The target is a nucleotidyltransferase domain-containing protein from Tsukamurella, possibly just one domain of it: MAPGEIIEAIRSAVNQIDGVDAAYIFGSWAARYSGIDGPPPSDIDVLLIGTVERRAASAVSAELTRRLGQDVNTYRVSTQMWESNLPDAFTEDVRAHPLILLLNDFEVAYRDSEVRRIVDESRASSMRIAWKPGPPN

The starting design is a 76-residue minibinder: MEEKAYEFLDILKREFPDYYVEIEYFPEDSVFTFTIEKETASGIIRLGRSILPANDPLVDELFAGAVKRAKRRLAQ

Folding the sequences together gives this model.
Amino acid sequence: MAPGEIIEAIRSAVNQIDGVDAAYIFGSWAARYSGIDGPPPSDIDVLLIGTVERRAASAVSAELTRRLGQDVNTYRVSTQMWESNLPDAFTEDVRAHPLILLLNDFEVAYRDSEVRRIVDESRASSMRIAWKPGPPN
Amino acid sequence: MEEKAYEFLDILKREFPDYYVEIEYFPEDSVFTFTIEKETASGIIRLGRSILPANDPLVDELFAGAVKRAKRRLAQ
Repeated sequence: MAPGEIIEAIRSAVNQIDGVDAAYIFGSWAARYSGIDGPPPSDIDVLLIGTVERRAASAVSAELTRRLGQDVNTYRVSTQMWESNLPDAFTEDVRAHPLILLLNDFEVAYRDSEVRRIVDESRASSMRIAWKPGPPN
Repeated sequence: MEEKAYEFLDILKREFPDYYVEIEYFPEDSVFTFTIEKETASGIIRLGRSILPANDPLVDELFAGAVKRAKRRLAQ
């Protein structure tokens, strides 16, 4: 299965999870995908940011492992911890290494350089449409 | 893709009638972003600012998932 197809399958699965605010692939799989040399990854590590329940994360991990034929591990972090100026050691480590964007419902919640680049660099060429509700009665 | 943007906006207007809603399409990056927010006396409540790959064959499903997650935040 091509890497792009793997990313799309994981994105589709995490899109169904209640409470997810953002999600990324991280770890050695993301490093290899980003061109950093090393052994072939044995696992695919998926970060779920938000208020995701353990059972939901475990179910998606099991489903993706079966579908992809590769171990898929899910990891849960609160949005508050992910955005913290004083994150725990796990969060600090994950943020310091390559990430593959799966979804992000809060542009500033992650401070993802790819999301910020798209928004900051491409706005002049974008098409924007909007609706503002009327005043309340 | 312009047609898709209007379709998405119509859904946001229906689902979040008391909120400012916005769709932005970035053709060079092939992404949509959408924003759902309301100004209140105590500040701005944002239910989401989502980014979607416009060229994903499941873009409608991805949009629906983002809307569902924003509805969950509205209910909290």

The site has two main parts. On one side, the binder's first strand pairs with the target strand running from M127 to W131, with the binder's first helix lying alongside. On the other, the binder's third strand runs along target N104 to F106, while its second helix and the preceding loop face the target helix bearing E8, R11, S12 and N15, and the nearby D18 to D21 stretch.

All structures and outcomes here come from computational prediction, and none has been tested at the bench. Each trial mutates the best design so far, called the parent, and is judged against it.

## Trial 1: E2→W/E24→V

The likely effect of E2→W/E24→V is that binding gets neither stronger nor weaker. In the binder's first helix, W2 rests against target M127 just as E2 does. On the first strand, V24 still touches target R128 but gives up the glutamate's salt bridge to it and its hydrogen bond to target S126. Those polar contacts may be worth little, although the two mutations could also offset each other. The starting design remains the parent.

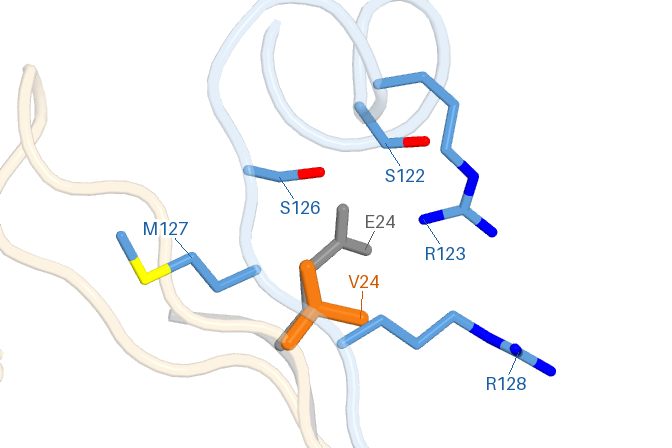
E24→V near target S126, M127 and R128, with the old side chain in gray, the new one in orange and target residues in blue. These views use one predicted model apiece and draw its polar contacts as dashes; the discussion ignores those that don't recur across predictions.

## Trial 2: R69→H

For the R69→H variant, the predicted affinity declines sharply. From the binder's second helix, R69 hydrogen-bonds to both the side chain and backbone of target N15, lies against V20 and forms a salt bridge with D105. Histidine is shorter and mostly uncharged, so it probably cannot span these partners. The variant has no reliable modelled placement on the target, and R69 stays.

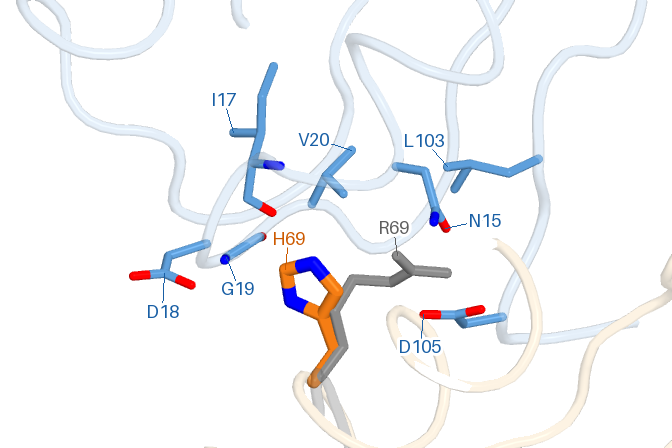
R69→H laid onto the parent's pose, among target N15, V20, L103 and D105.

## Trial 3: D18→E

In terms of predicted binding, D18→E leaves the binder on par with the parent. Binder residue 18 sits in a loop and only grazes target P133 with either side chain. The mutation keeps the charge and adds one methylene at the rim of the interface, where it presumably finds nothing new to hold. It is not kept.

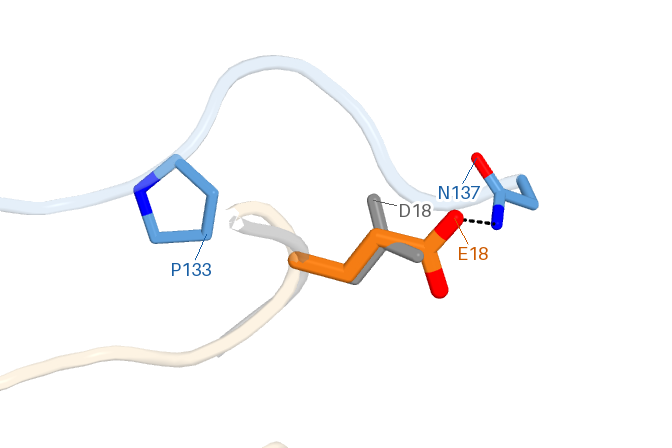
D18→E in the binder, near target P133 and N137.

## Trial 4: R49→Y

R49→Y is expected to make the binder less potent than the parent. On the third strand, R49 makes backbone hydrogen bonds with target D105 and F106 and a salt bridge with E107, though it also lies near the like-charged R123. Y49 packs against target A109, Y110 and V115 instead, losing the salt bridge and the backbone bond to D105. Binder R73 also stops packing against D105. The ring may gain its new contacts at the expense of the fit around that aspartate. The parent keeps R49.

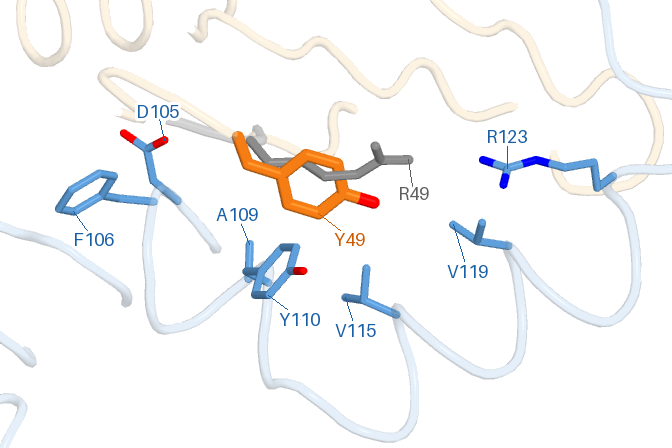
R49→Y with target D105, F106, A109, Y110 and V115.

## Trial 5: P53→V

The modelled effect of P53→V on target engagement is negligible. At the end of the binder's third strand, proline and valine both lie against target R11. Binder I51 picks up contact with target N104, and binder P57 with target E8, to no evident benefit. One small nonpolar side chain seems to serve as well as the other, and the parent is unchanged.

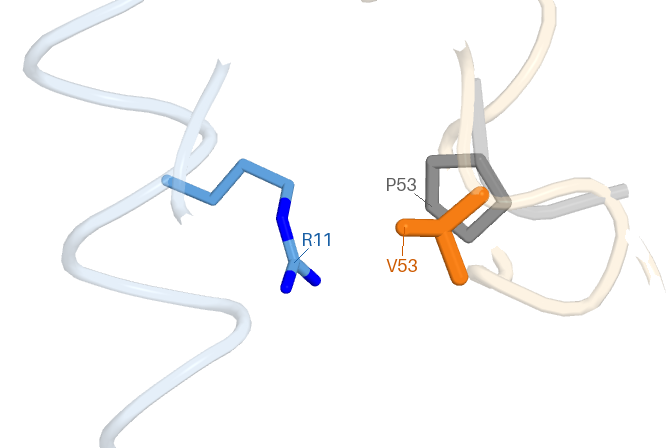
P53→V beside target R11.

## Trial 6: L58→E

With L58→E, binding most likely gets neither stronger nor weaker. L58, in the loop before the binder's second helix, only brushes target S12. E58 forms a hydrogen bond to that serine, but binder E61 loses its own bond to it. The serine has in effect changed partners, which may be why nothing is gained. The mutation is set aside.

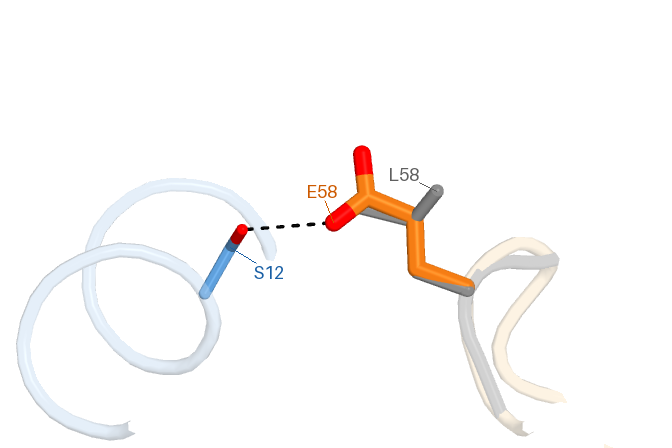
L58→E next to target S12.

## Trial 7: L58→N

For the L58→N variant, the computed affinity improves. N58 makes only light contact with target E8 and S12, while the neighbouring binder P57 now packs against E8. These contacts do not fully explain the gain, since the same P57 contact appears in trial 5 without benefit. Perhaps a small, neutral polar residue suits this loop better than a greasy leucine or a negative charge near target E8. This variant becomes the parent.

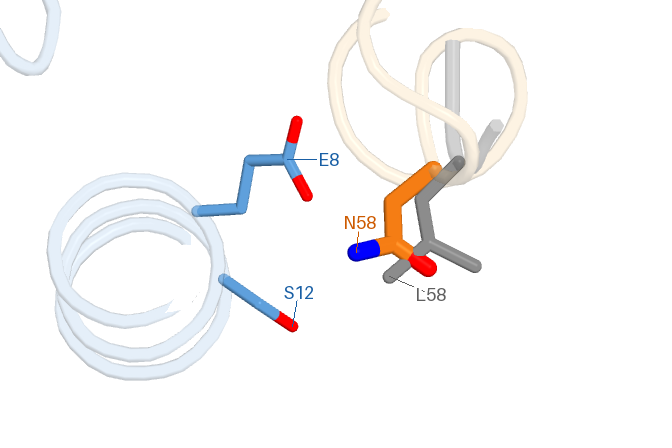
L58→N with target E8 and S12.

## Trial 8: K13→N/R49→L

As far as predicted binding goes, K13→N/R49→L matches the parent. In the first helix, the shorter N13 nearly loses the lysine's contact with target W131, which binder L9 now touches. In this parent, R49 engages the target through backbone bonds to D105 and F106. L49 preserves them, adds one to E107 and packs against that residue.

Set beside trial 4, this suggests that position 49 needs its backbone pairing more than its charge, though the accompanying mutation clouds the comparison. Neither is carried forward.

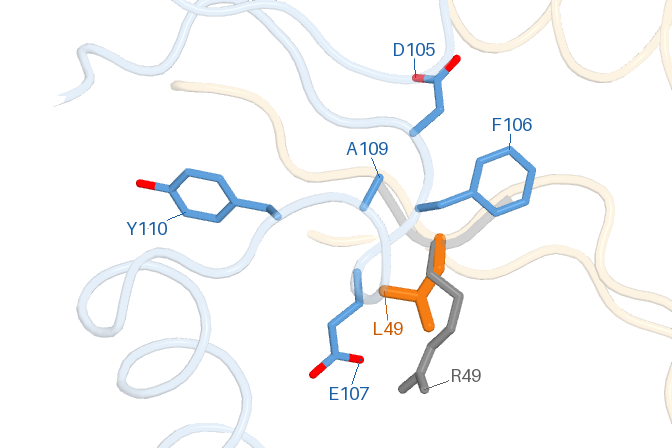
R49→L alongside target D105, F106 and E107.

## Trial 9: V21→T

V21→T is predicted to render the binder more potent than the parent. V21, on the first strand, makes a backbone hydrogen bond with target W131 and also packs against it. T21 keeps the bond and loses the packing, so the contacts offer no explanation for the gain. Threonine retains the beta-branched shape that strands favor, and its hydroxyl may be more comfortable at a partly exposed edge. The new parent carries T21 and N58.

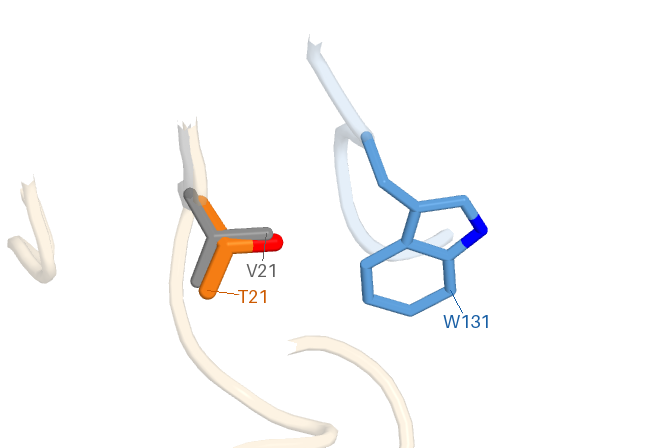
V21→T beside target W131.

## Trial 10: T21→V/E28→D

Modelled target engagement is reduced with T21→V/E28→D. Valine restores the packing against target W131. In the loop after the first strand, D28 gains a hydrogen bond to target S125, which E28 scarcely reaches, while binder R73 loses its packing against target D105. The decline fits a reversal of trial 9, although D28 may contribute too. Added contacts evidently need not mean a better prediction. The parent stands.

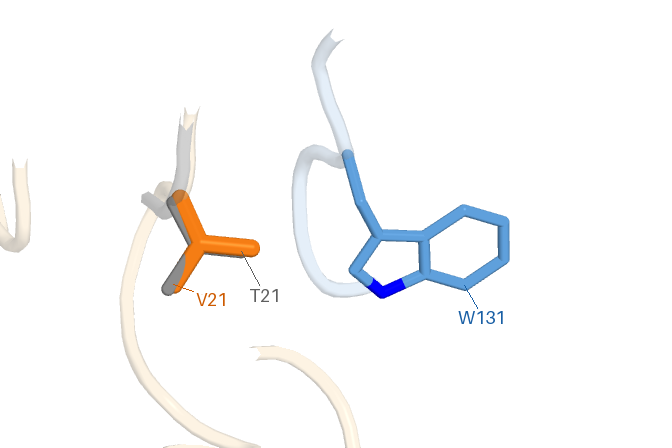
T21→V next to target W131.

## Trial 11: G48→W/I51→Y

The likely effect of G48→W/I51→Y is weaker binding. Both positions lie on the third strand. W48 presses against target D105 and E107, where glycine hardly touches the target. Y51 keeps the backbone bond to target N104 and packs against it, but loses the isoleucine's contacts with E107 and V115.

Farther away, binder E37 gains polar contacts with target Y110 and R116, while binder F26 and D29 lose their hold on S122. The two large rings may be shifting the binder on the site, but their effects cannot be separated. Both are discarded.

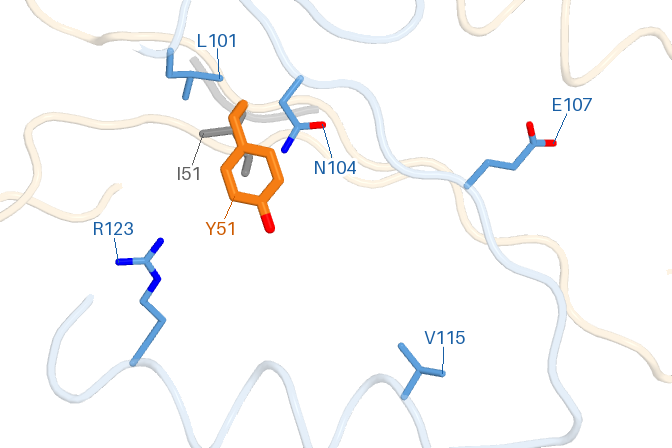
I51→Y among target L101, N104, E107 and V115.

## Trial 12: P53→F/D56→S

For the P53→F/D56→S variant, the predicted affinity rises. F53 keeps the contact with target R11 and extends to L101, which binder I51 now touches too. This forms a small hydrophobic cluster not seen with proline or valine. In the following loop, S56 gives up the aspartate's salt bridge with target R11, but replaces a like-charge encounter with target E8 by a hydrogen bond. Binder N58 also takes over the bond to target S12 from E61.

Better packing and less repulsion are both plausible causes, and this trial cannot distinguish them. Both mutations join T21 and N58 in the parent.

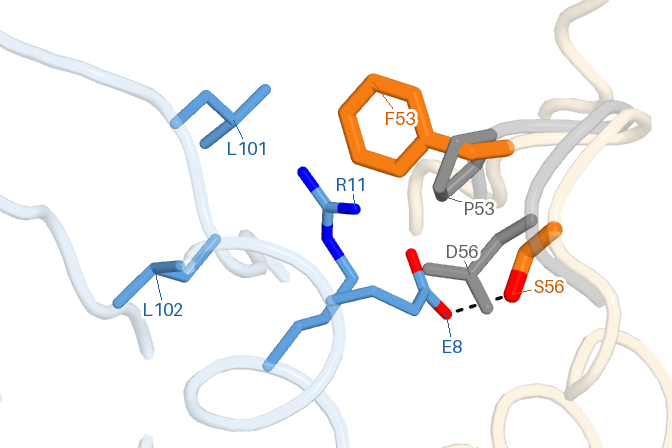
P53→F/D56→S with target E8, R11, L101 and L102.

## Trial 13: I51→V

In predicted binding, I51→V puts the binder level with the parent. Valine, one carbon smaller, no longer reaches target L101, but keeps the backbone bond to N104 and the packing against V115. Those retained contacts appear to be enough, perhaps because binder F53 already covers L101. The parent retains I51.

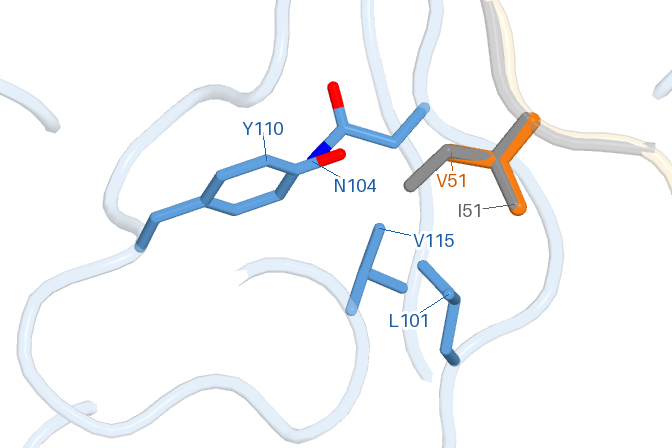
I51→V near target L101, N104 and V115.

## Trial 14: R69→V

R69→V is expected to leave the binder far less potent than the parent. Here the arginine links target N15, V20, L103 and D105, whereas valine makes only a glancing contact with D105. The loss spreads to the third strand, where binder R49 and S50 both lose their hydrogen bonds to D105. This suggests that R69 helps organize the surrounding interface as well as making its own contacts. It stays in place.

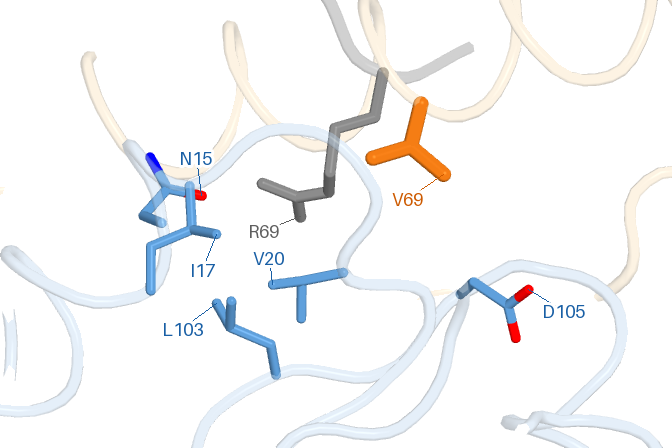
R69→V among target N15, V20, L103 and D105.

## Trial 15: E28→N/R69→F

The computed effect of E28→N/R69→F on target engagement is a large reduction. The variant cannot be placed on the target with confidence, so its new contacts are unknown. Binder E28 only skims target S125 in the parent, whereas phenylalanine at 69 cannot supply the arginine's hydrogen bonds to target N15 or its salt bridge with D105. Trials 2 and 14 make position 69 the probable cause, though N28 is not tested alone. Neither mutation is kept.

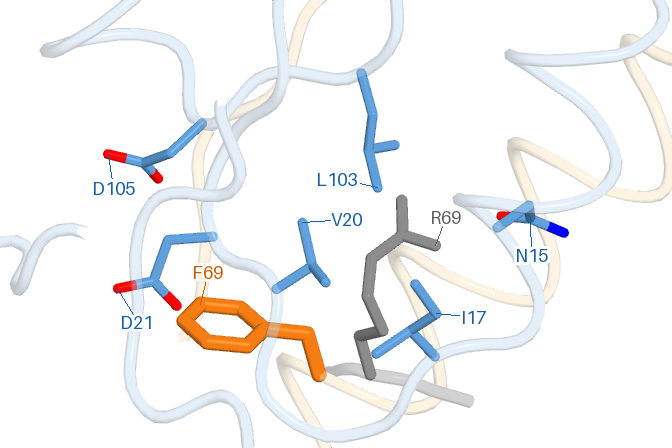
R69→F with target N15, V20, D21, L103 and D105.

## Trial 16: Y6→V

After Y6→V, binding is likely to be about as strong as before. From the first helix, Y6 lies across target M127 and I129, while valine leaves M127 and makes only slight contact with I129. The aromatic ring seems dispensable, perhaps because the adjacent strand pairing holds this side together. The parent is unchanged.

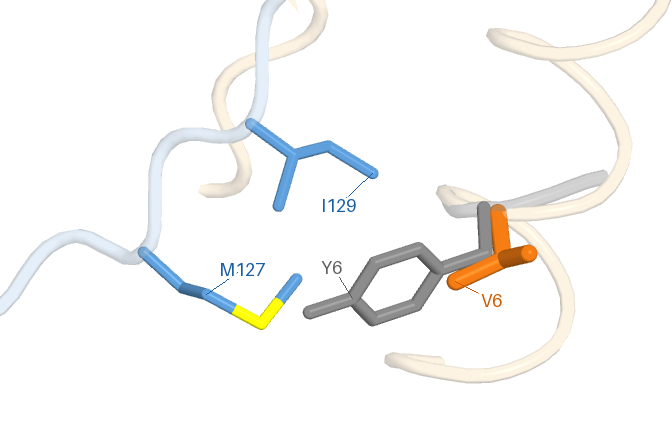
Y6→V facing target M127 and I129.

## Trial 17: Y6→E/S56→D

For the Y6→E/S56→D variant, the predicted affinity holds steady. E6 packs against target I129 but not M127. D56 regains the salt bridge with target R11, along with the unfavorable closeness to E8, and the bond to target S12 passes from binder N58 back to E61.

Since restoring the aspartate has little apparent cost, F53 may account for most of the gain in trial 12. That remains an inference, because E6 could mask a loss. The parent stays as it is.

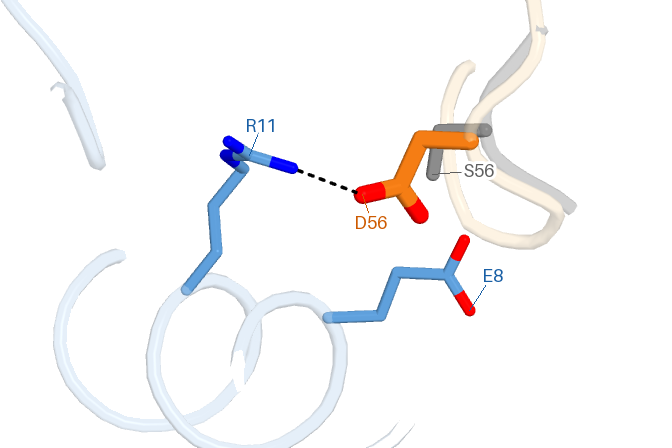
S56→D with target E8 and R11.

## Trial 18: R69→W

In terms of predicted binding, R69→W makes the binder far inferior to the parent, and no dependable complex emerges. Tryptophan is large and can donate a hydrogen bond, but it is rigid and uncharged. Like histidine, valine and phenylalanine, it presumably cannot reach target N15 while also pairing with the charge of D105. R69 is retained.

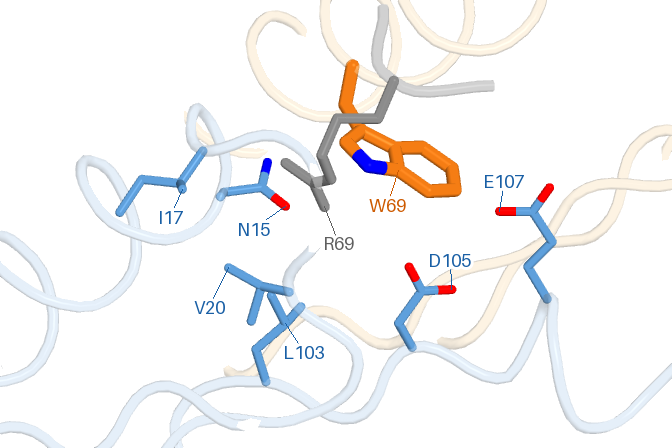
R69→W among target N15, V20, L103 and D105.

## The resulting design

The best design overall comes from trial 12 and carries V21→T/P53→F/D56→S/L58→N. Its interface is modelled with confidence, and it is predicted to bind far better than the starting design.

Its sequence is: MEEKAYEFLDILKREFPDYYTEIEYFPEDSVFTFTIEKETASGIIRLGRSILFANSPNVDELFAGAVKRAKRRLAQ

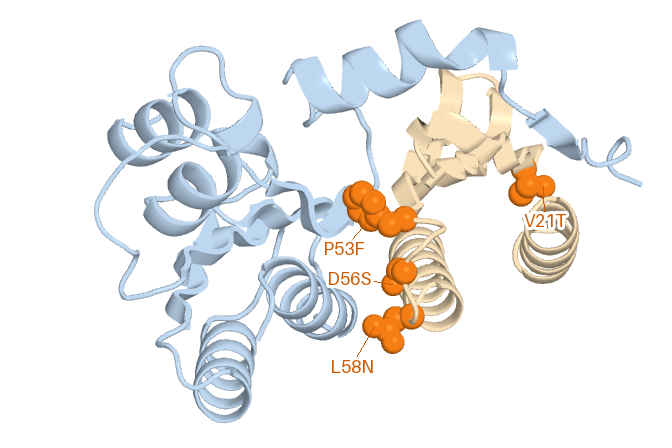
The whole final complex, with the target in pale blue, the binder in pale orange and side chains that differ from the start as orange spheres.

## What this target wants

Above all, the predictions favor arginine at binder position 69, where a long, positive hydrogen-bond donor can join target N15 to D105. Every replacement tried fares far worse. Binder S50 and R73 also engage D105, though neither is varied here.

The favored designs keep both strand pairings: binder residues 21, 23 and 25 with target W131, I129 and M127, and binder residues 49 and 51 with target N104 to F106. Threonine is preferred to valine at 21. Position 51 accepts isoleucine or valine against target V115, and 49 appears to accept arginine or leucine. Large aromatics look best avoided at 49 and probably at 48 and 51, though those two are only tested together.

At position 53, by contrast, the predictions appear to favor a phenylalanine that reaches target R11 and L101. In the adjoining loop, near target E8 and S12, they favor a small, neutral asparagine at 58, while either serine or aspartate seems acceptable at 56. Binder positions 6 and 18 tolerate the changes tried, as do 2, 13 and 24 within paired mutations. Throughout, an extra contact offers little predicted benefit if it merely displaces another or disturbs the arrangement around target D105.